User: I have an 84-residue minibinder and its target, a cyanophage baseplate Pam3 plug gp18 domain-containing protein from Bacillota.

Target: MRDRIIVKKELIPYGFNIALGKDKFNMRFAYNKRADLFTVSLYRDGKLLCHAEPIVYGVPLFRDIYESGVFPMPDIVPLDESGQEQAVTWENFGETVFLTIDNGK

Starting binder: GLTLEEVYEKTLKEIDEILKKGKEESKKLEVEFEGKKYYFRKIKGGFLEFSNDKGSFKLKISNFKNAEEIKERFKIFMKAFILE

Modelled complex:
Amino acid sequence: MRDRIIVKKELIPYGFNIALGKDKFNMRFAYNKRADLFTVSLYRDGKLLCHAEPIVYGVPLFRDIYESGVFPMPDIVPLDESGQEQAVTWENFGETVFLTIDNGK
Amino acid sequence: GLTLEEVYEKTLKEIDEILKKGKEESKKLEVEFEGKKYYFRKIKGGFLEFSNDKGSFKLKISNFKNAEEIKERFKIFMKAFILE
């Protein structure tokens, strides 16, 4: 079982500091009602690295404009490890679909 | 202006044309949705960029295995960006 980032959707919009690999980041979560999408913004040392990236089932976060040494080393993937879900939805986020962390890459 | 679906169609068609050509940059495609103007182009470094007067997002072409994967992902980012 992989580690998980716990996001409490009832608290959105909110954020927190988190250690990912050897580095510390701030993640801030939002829900875009018109798009029906959760998003995450990523900061390091107060600097915005990524604004409002869509959280898409099975798609590793922050990899579309990845830069080694800047973005988190571990893969962070929205998944239902039971394999029953196929999308991130309001109903399943934080319930059956979690932000899973793969420290081994 | 255009509907959201028309913005998608126009932008995704331009992505197909850009990927067919080998140029490092493209001219901006302009689209308008709900009275706001958005711009799409390929920029140096192998990125597809979508922008407005307040910000932008970009996806690195080499991170995707084919044009269909790029288009699917770009559409999702456009949706979040346009409807923010």

How does the binder sit?

Expert: Every structure and outcome here is computed, not measured. The binder's second helix lies across target Ala35, Pro54 and Val56, and its Arg73 forms a salt bridge with target Asp64. The fourth strand and following loop also meet that aspartate, while binder Glu34 pairs with target Arg34.

User: What does serine in place of Leu83 do?

Expert: Computed binding goes down sharply. Near the binder helix's end, leucine rests against target Arg34 and Ala35, whereas serine reaches only Arg34. The smaller, polar side chain probably covers this patch poorly.

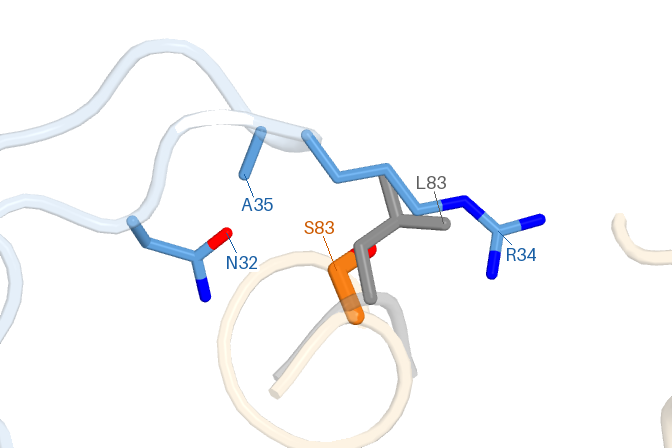
Serine in place of Leu83 near target Asn32, Arg34 and Ala35, with the old side chain gray, the new one orange and target residues blue. Here and below, any dashes link polar atoms that lie close in one sampled model; some don't hold up in repeat predictions, and the text doesn't count them.

User: And aspartate in place of Asn63, with glutamine in place of Leu83?

Expert: The pair ranks far lower than the start. The loop asparagine hydrogen-bonds to the backbone of target Arg63 and Asp64, and the leucine covers target Arg34 and Ala35. The variant has no reliable placement, and neither mutation can be blamed alone.

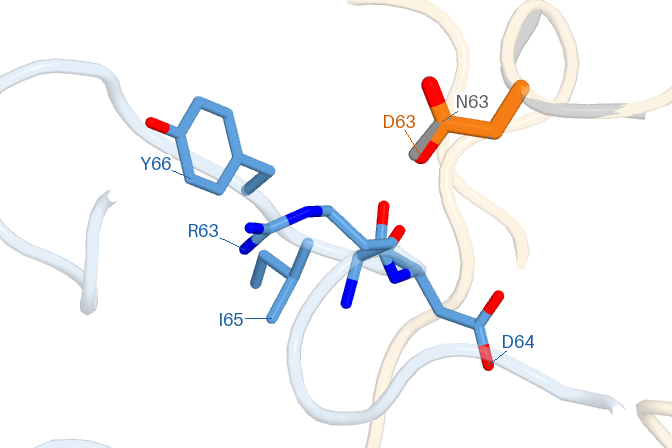
Aspartate in place of Asn63, overlaid on the earlier pose, with target Arg63, Asp64, Ile65 and Tyr66.

User: What about tyrosine in place of Arg73?

Expert: It is predicted to weaken binding greatly. The resulting arrangement is uncertain, but tyrosine lacks the positive charge that pairs with target Asp64, a likely cause.

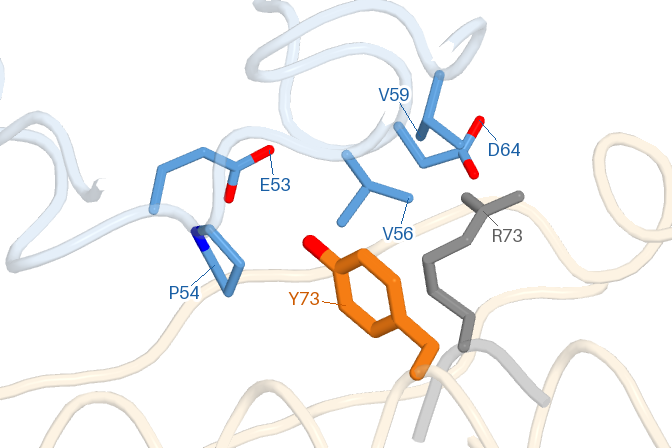
Tyrosine in place of Arg73, with target Val56, Val59 and Asp64.

User: Arginine in place of Glu34, plus leucine in place of Lys60?

Expert: The predicted effect is strongly negative, so the start remains the current lead. No dependable complex emerges. Reversing the binder loop's charge could turn its salt bridge with target Arg34 into repulsion. Binder Lys60 bonds to target Asp64 backbone to backbone, which leucine could also do, though its share of the loss is unknown.

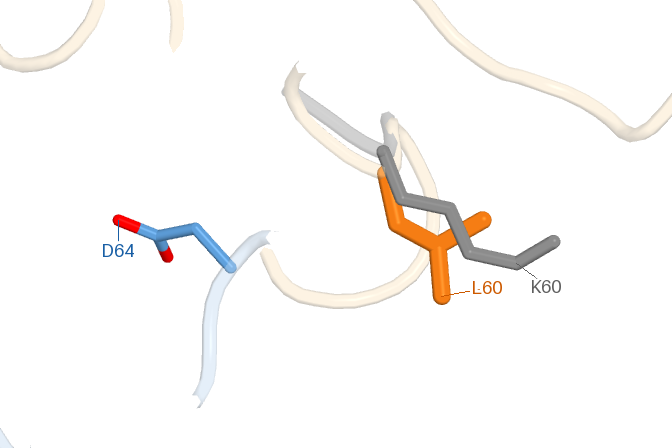
Leucine in place of Lys60, beside target Asp64.

User: How does histidine in place of Gly55 fare?

Expert: It ranks higher and becomes the current lead. Glycine in this binder loop has no lasting target contact, while histidine lies against target His51. That added surface may outweigh a lost hydrogen bond from binder Asn63 to target Asp64's backbone.

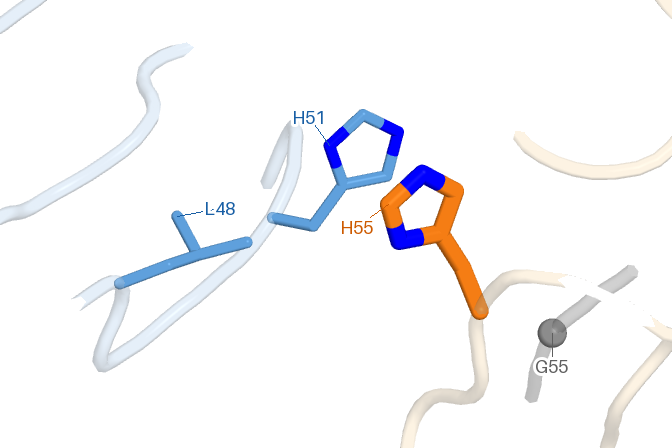
Histidine in place of Gly55, near target Leu48 and His51.

User: What of a round with glutamine in place of Phe64 and asparagine in place of Phe77?

Expert: Computed binding goes up, and both join His55 in the current lead. In the binder loop, Phe64 presses against target Asp64, whereas glutamine only grazes it and target Arg63. On the helix, Asn77 keeps phenylalanine's contact with target Pro54, gives up target Glu53 and hydrogen-bonds to Asp64. Binder Glu69 also gains a salt bridge with target Arg63. Polar groups may suit this charged patch, but this round cannot divide the credit.

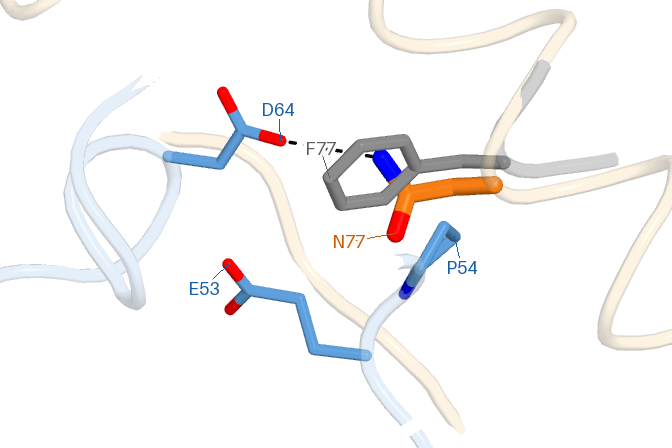
Asparagine in place of Phe77, with target Glu53, Pro54 and Asp64.

User: And phenylalanine back in place of Asn77?

Expert: The rank is about the same, so Asn77 stays. Phenylalanine trades the hydrogen bond for packing across target Glu53, Pro54 and Asp64. This suggests the previous gain comes mainly from replacing binder Phe64.

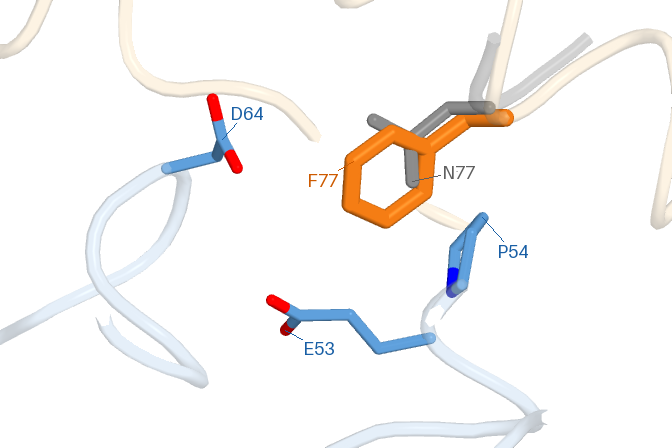
Phenylalanine in place of Asn77, with target Glu53, Pro54 and Asp64.

User: What happens with valine in place of Ala80?

Expert: It is expected to hurt badly. This helix alanine nestles against target Pro54 and makes a backbone hydrogen bond to target Asn32. The variant cannot be placed with confidence; valine's branched side chain probably needs more room than this close approach allows.

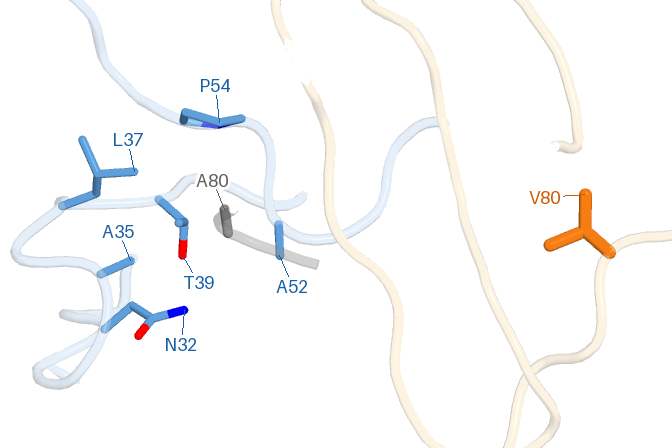
Valine in place of Ala80, overlaid on the earlier pose, with target Asn32, Leu37 and Pro54.

User: Arginine in place of Leu59?

Expert: That ranks lower. Leucine on the binder's fourth strand touches target Asp64. Arginine keeps that contact and adds salt bridges to target Glu53 and Asp64, but binder Glu69 loses its bridge to target Arg63, and binder Arg73 stops packing against the aspartate. The two binder arginines may compete for one partner.

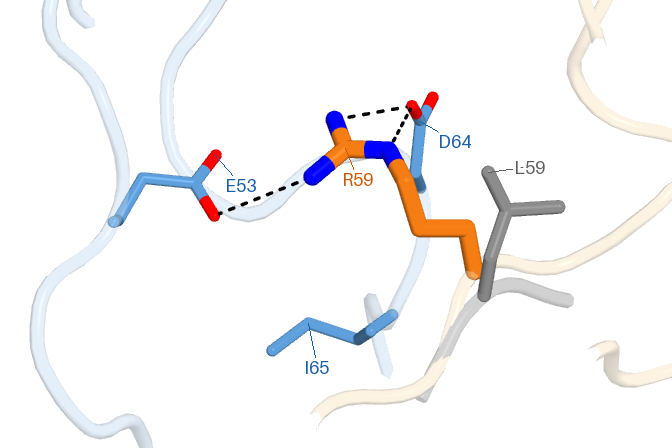
Arginine in place of Leu59, near target Glu53, Asp64 and Ile65.

User: How about asparagine in place of Arg73?

Expert: Computed binding goes down steeply. Arginine both lies against target Asp64 and pairs with its charge, while asparagine merely brushes target Arg63. It seems to lack the reach and charge this helix position needs.

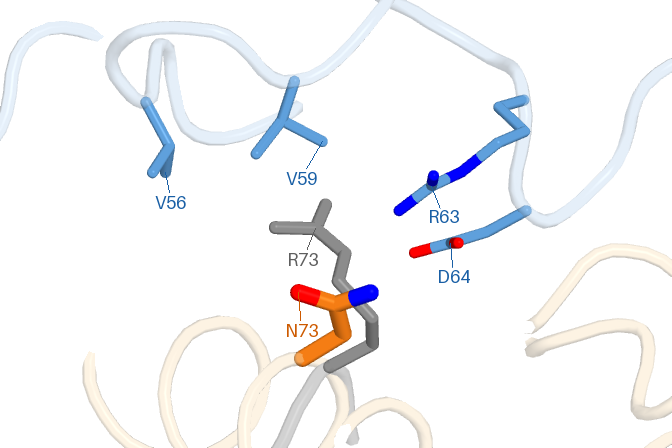
Asparagine in place of Arg73, with target Val56, Val59, Arg63 and Asp64.

User: And glutamate in place of Gln64, with aspartate in place of Arg73?

Expert: Together they rank far lower. How this variant sits is unclear. Glutamine's target contact is slight, but arginine supplies a salt bridge, and both new acids could repel target Asp64. Losing the arginine may be enough, given the other rounds there.

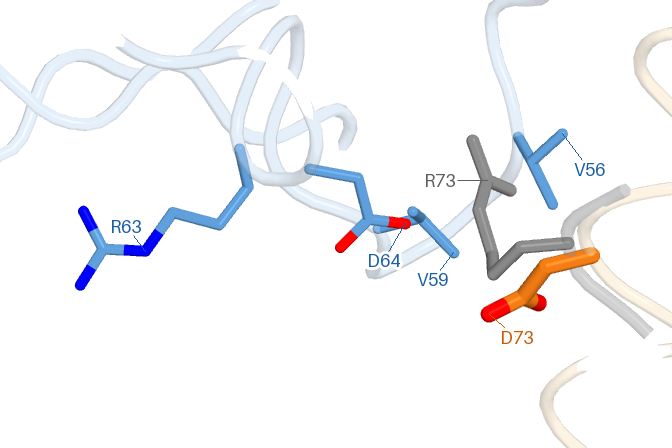
Aspartate in place of Arg73, with target Val56, Val59, Arg63 and Asp64.

User: What about glutamine in place of both His55 and Glu69?

Expert: The predicted effect is neutral, and neither is kept. Binder Gln55 still meets target His51, so a ring appears unnecessary. Binder Gln69 exchanges the salt bridge with target Arg63 for a faint contact, suggesting the bridge is dispensable, unless the mutations offset each other.

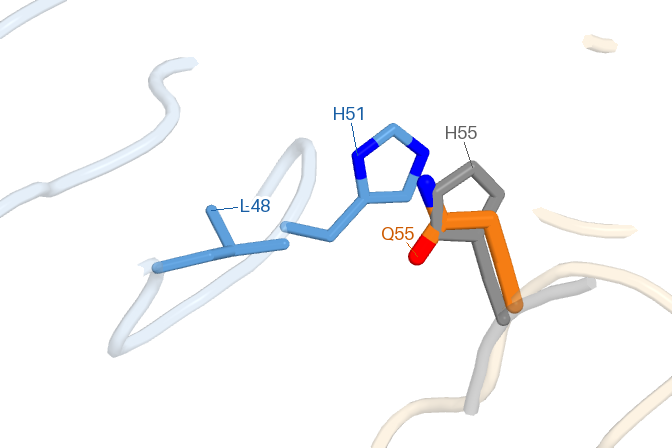
Glutamine in place of His55, near target Leu48 and His51.

User: Tyrosine in place of both Glu34 and Arg73?

Expert: This is predicted to weaken binding severely, and it yields no trustworthy arrangement. Neutral rings cannot reproduce the salt bridges to target Arg34 and Asp64. Since binder Tyr73 alone ranks far lower in an earlier round, the cost of replacing Glu34 stays unresolved.

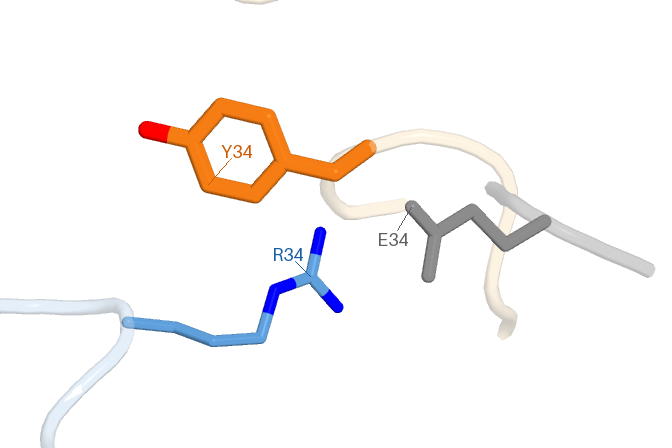
Tyrosine in place of Glu34, overlaid on the earlier pose, beside target Arg34.

User: What follows from glutamate in place of Lys54 and histidine in place of Asn77?

Expert: Computed binding holds about steady, and the current lead stands. Neither residue at binder loop position 54 consistently reaches the target. Histidine, like asparagine, touches target Pro54 and hydrogen-bonds to target Asp64, so it plausibly does the same job.

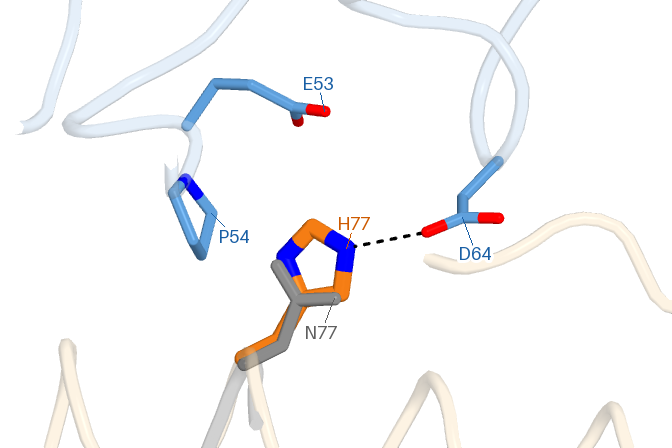
Histidine in place of Asn77, with target Glu53, Pro54 and Asp64.

User: Valine in place of Ile76?

Expert: It is expected neither to help nor to hurt, so isoleucine stays. This helix position shifts its contact from target Leu37 to target Pro54, apparently an even exchange of nonpolar surface.

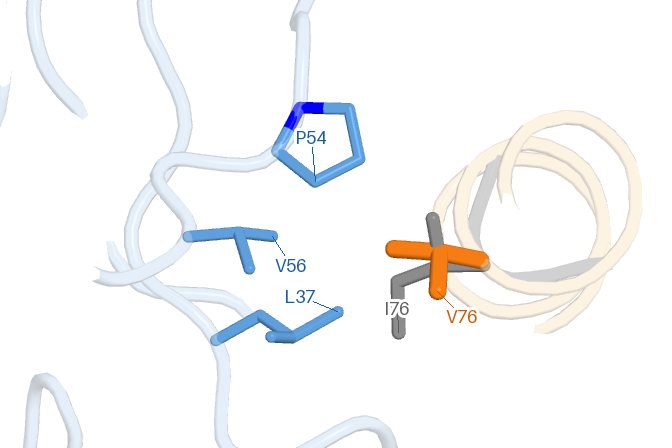
Valine in place of Ile76, among target Leu37, Pro54 and Val56.

User: And asparagine in place of Gln64?

Expert: It ranks about level and is not carried forward. Both amides only skim target Arg63 and Asp64, which may be why the shorter chain matters little.

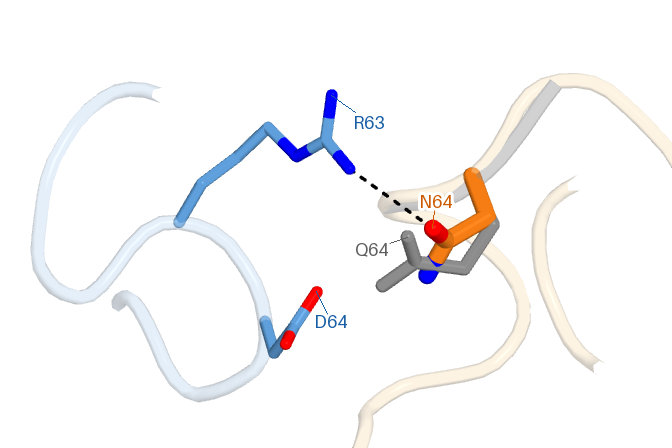
Asparagine in place of Gln64, beside target Arg63 and Asp64.

User: Which design is best overall?

Expert: The one with histidine in place of Gly55, glutamine in place of Phe64 and asparagine in place of Phe77, which ranks far higher than the start.

Its sequence: GLTLEEVYEKTLKEIDEILKKGKEESKKLEVEFEGKKYYFRKIKGGFLEFSNDKHSFKLKISNQKNAEEIKERFKINMKAFILE

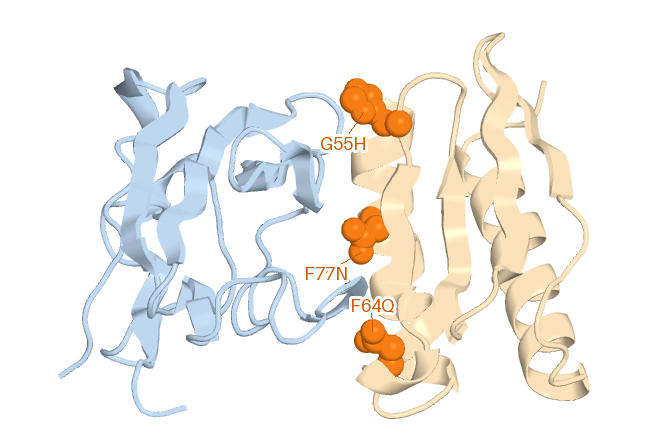
The whole final complex, with the target pale blue, the binder pale orange and side chains that differ from the start as orange spheres.

User: What does this target want from a binder?

Expert: The predictions favor an interface carried by the binder's second helix: long, positive Arg73 for target Asp64, small Ala80 close to target Asn32 and Pro54, and nonpolar Leu83 over target Arg34 and Ala35. In the binder's loops, they favor histidine or glutamine at 55 to reach target His51, and a neutral amide over phenylalanine at 64. Binder position 76 accepts isoleucine or valine, and 77 accepts asparagine, histidine or phenylalanine.

They argue against losing the arginine at binder position 73, adding bulk at 80, putting a small polar residue at 83 or placing another arginine at 59. Keeping binder Glu34, Lys60 and Asn63 is prudent, though their individual importance is unsettled because each changes only alongside another mutation.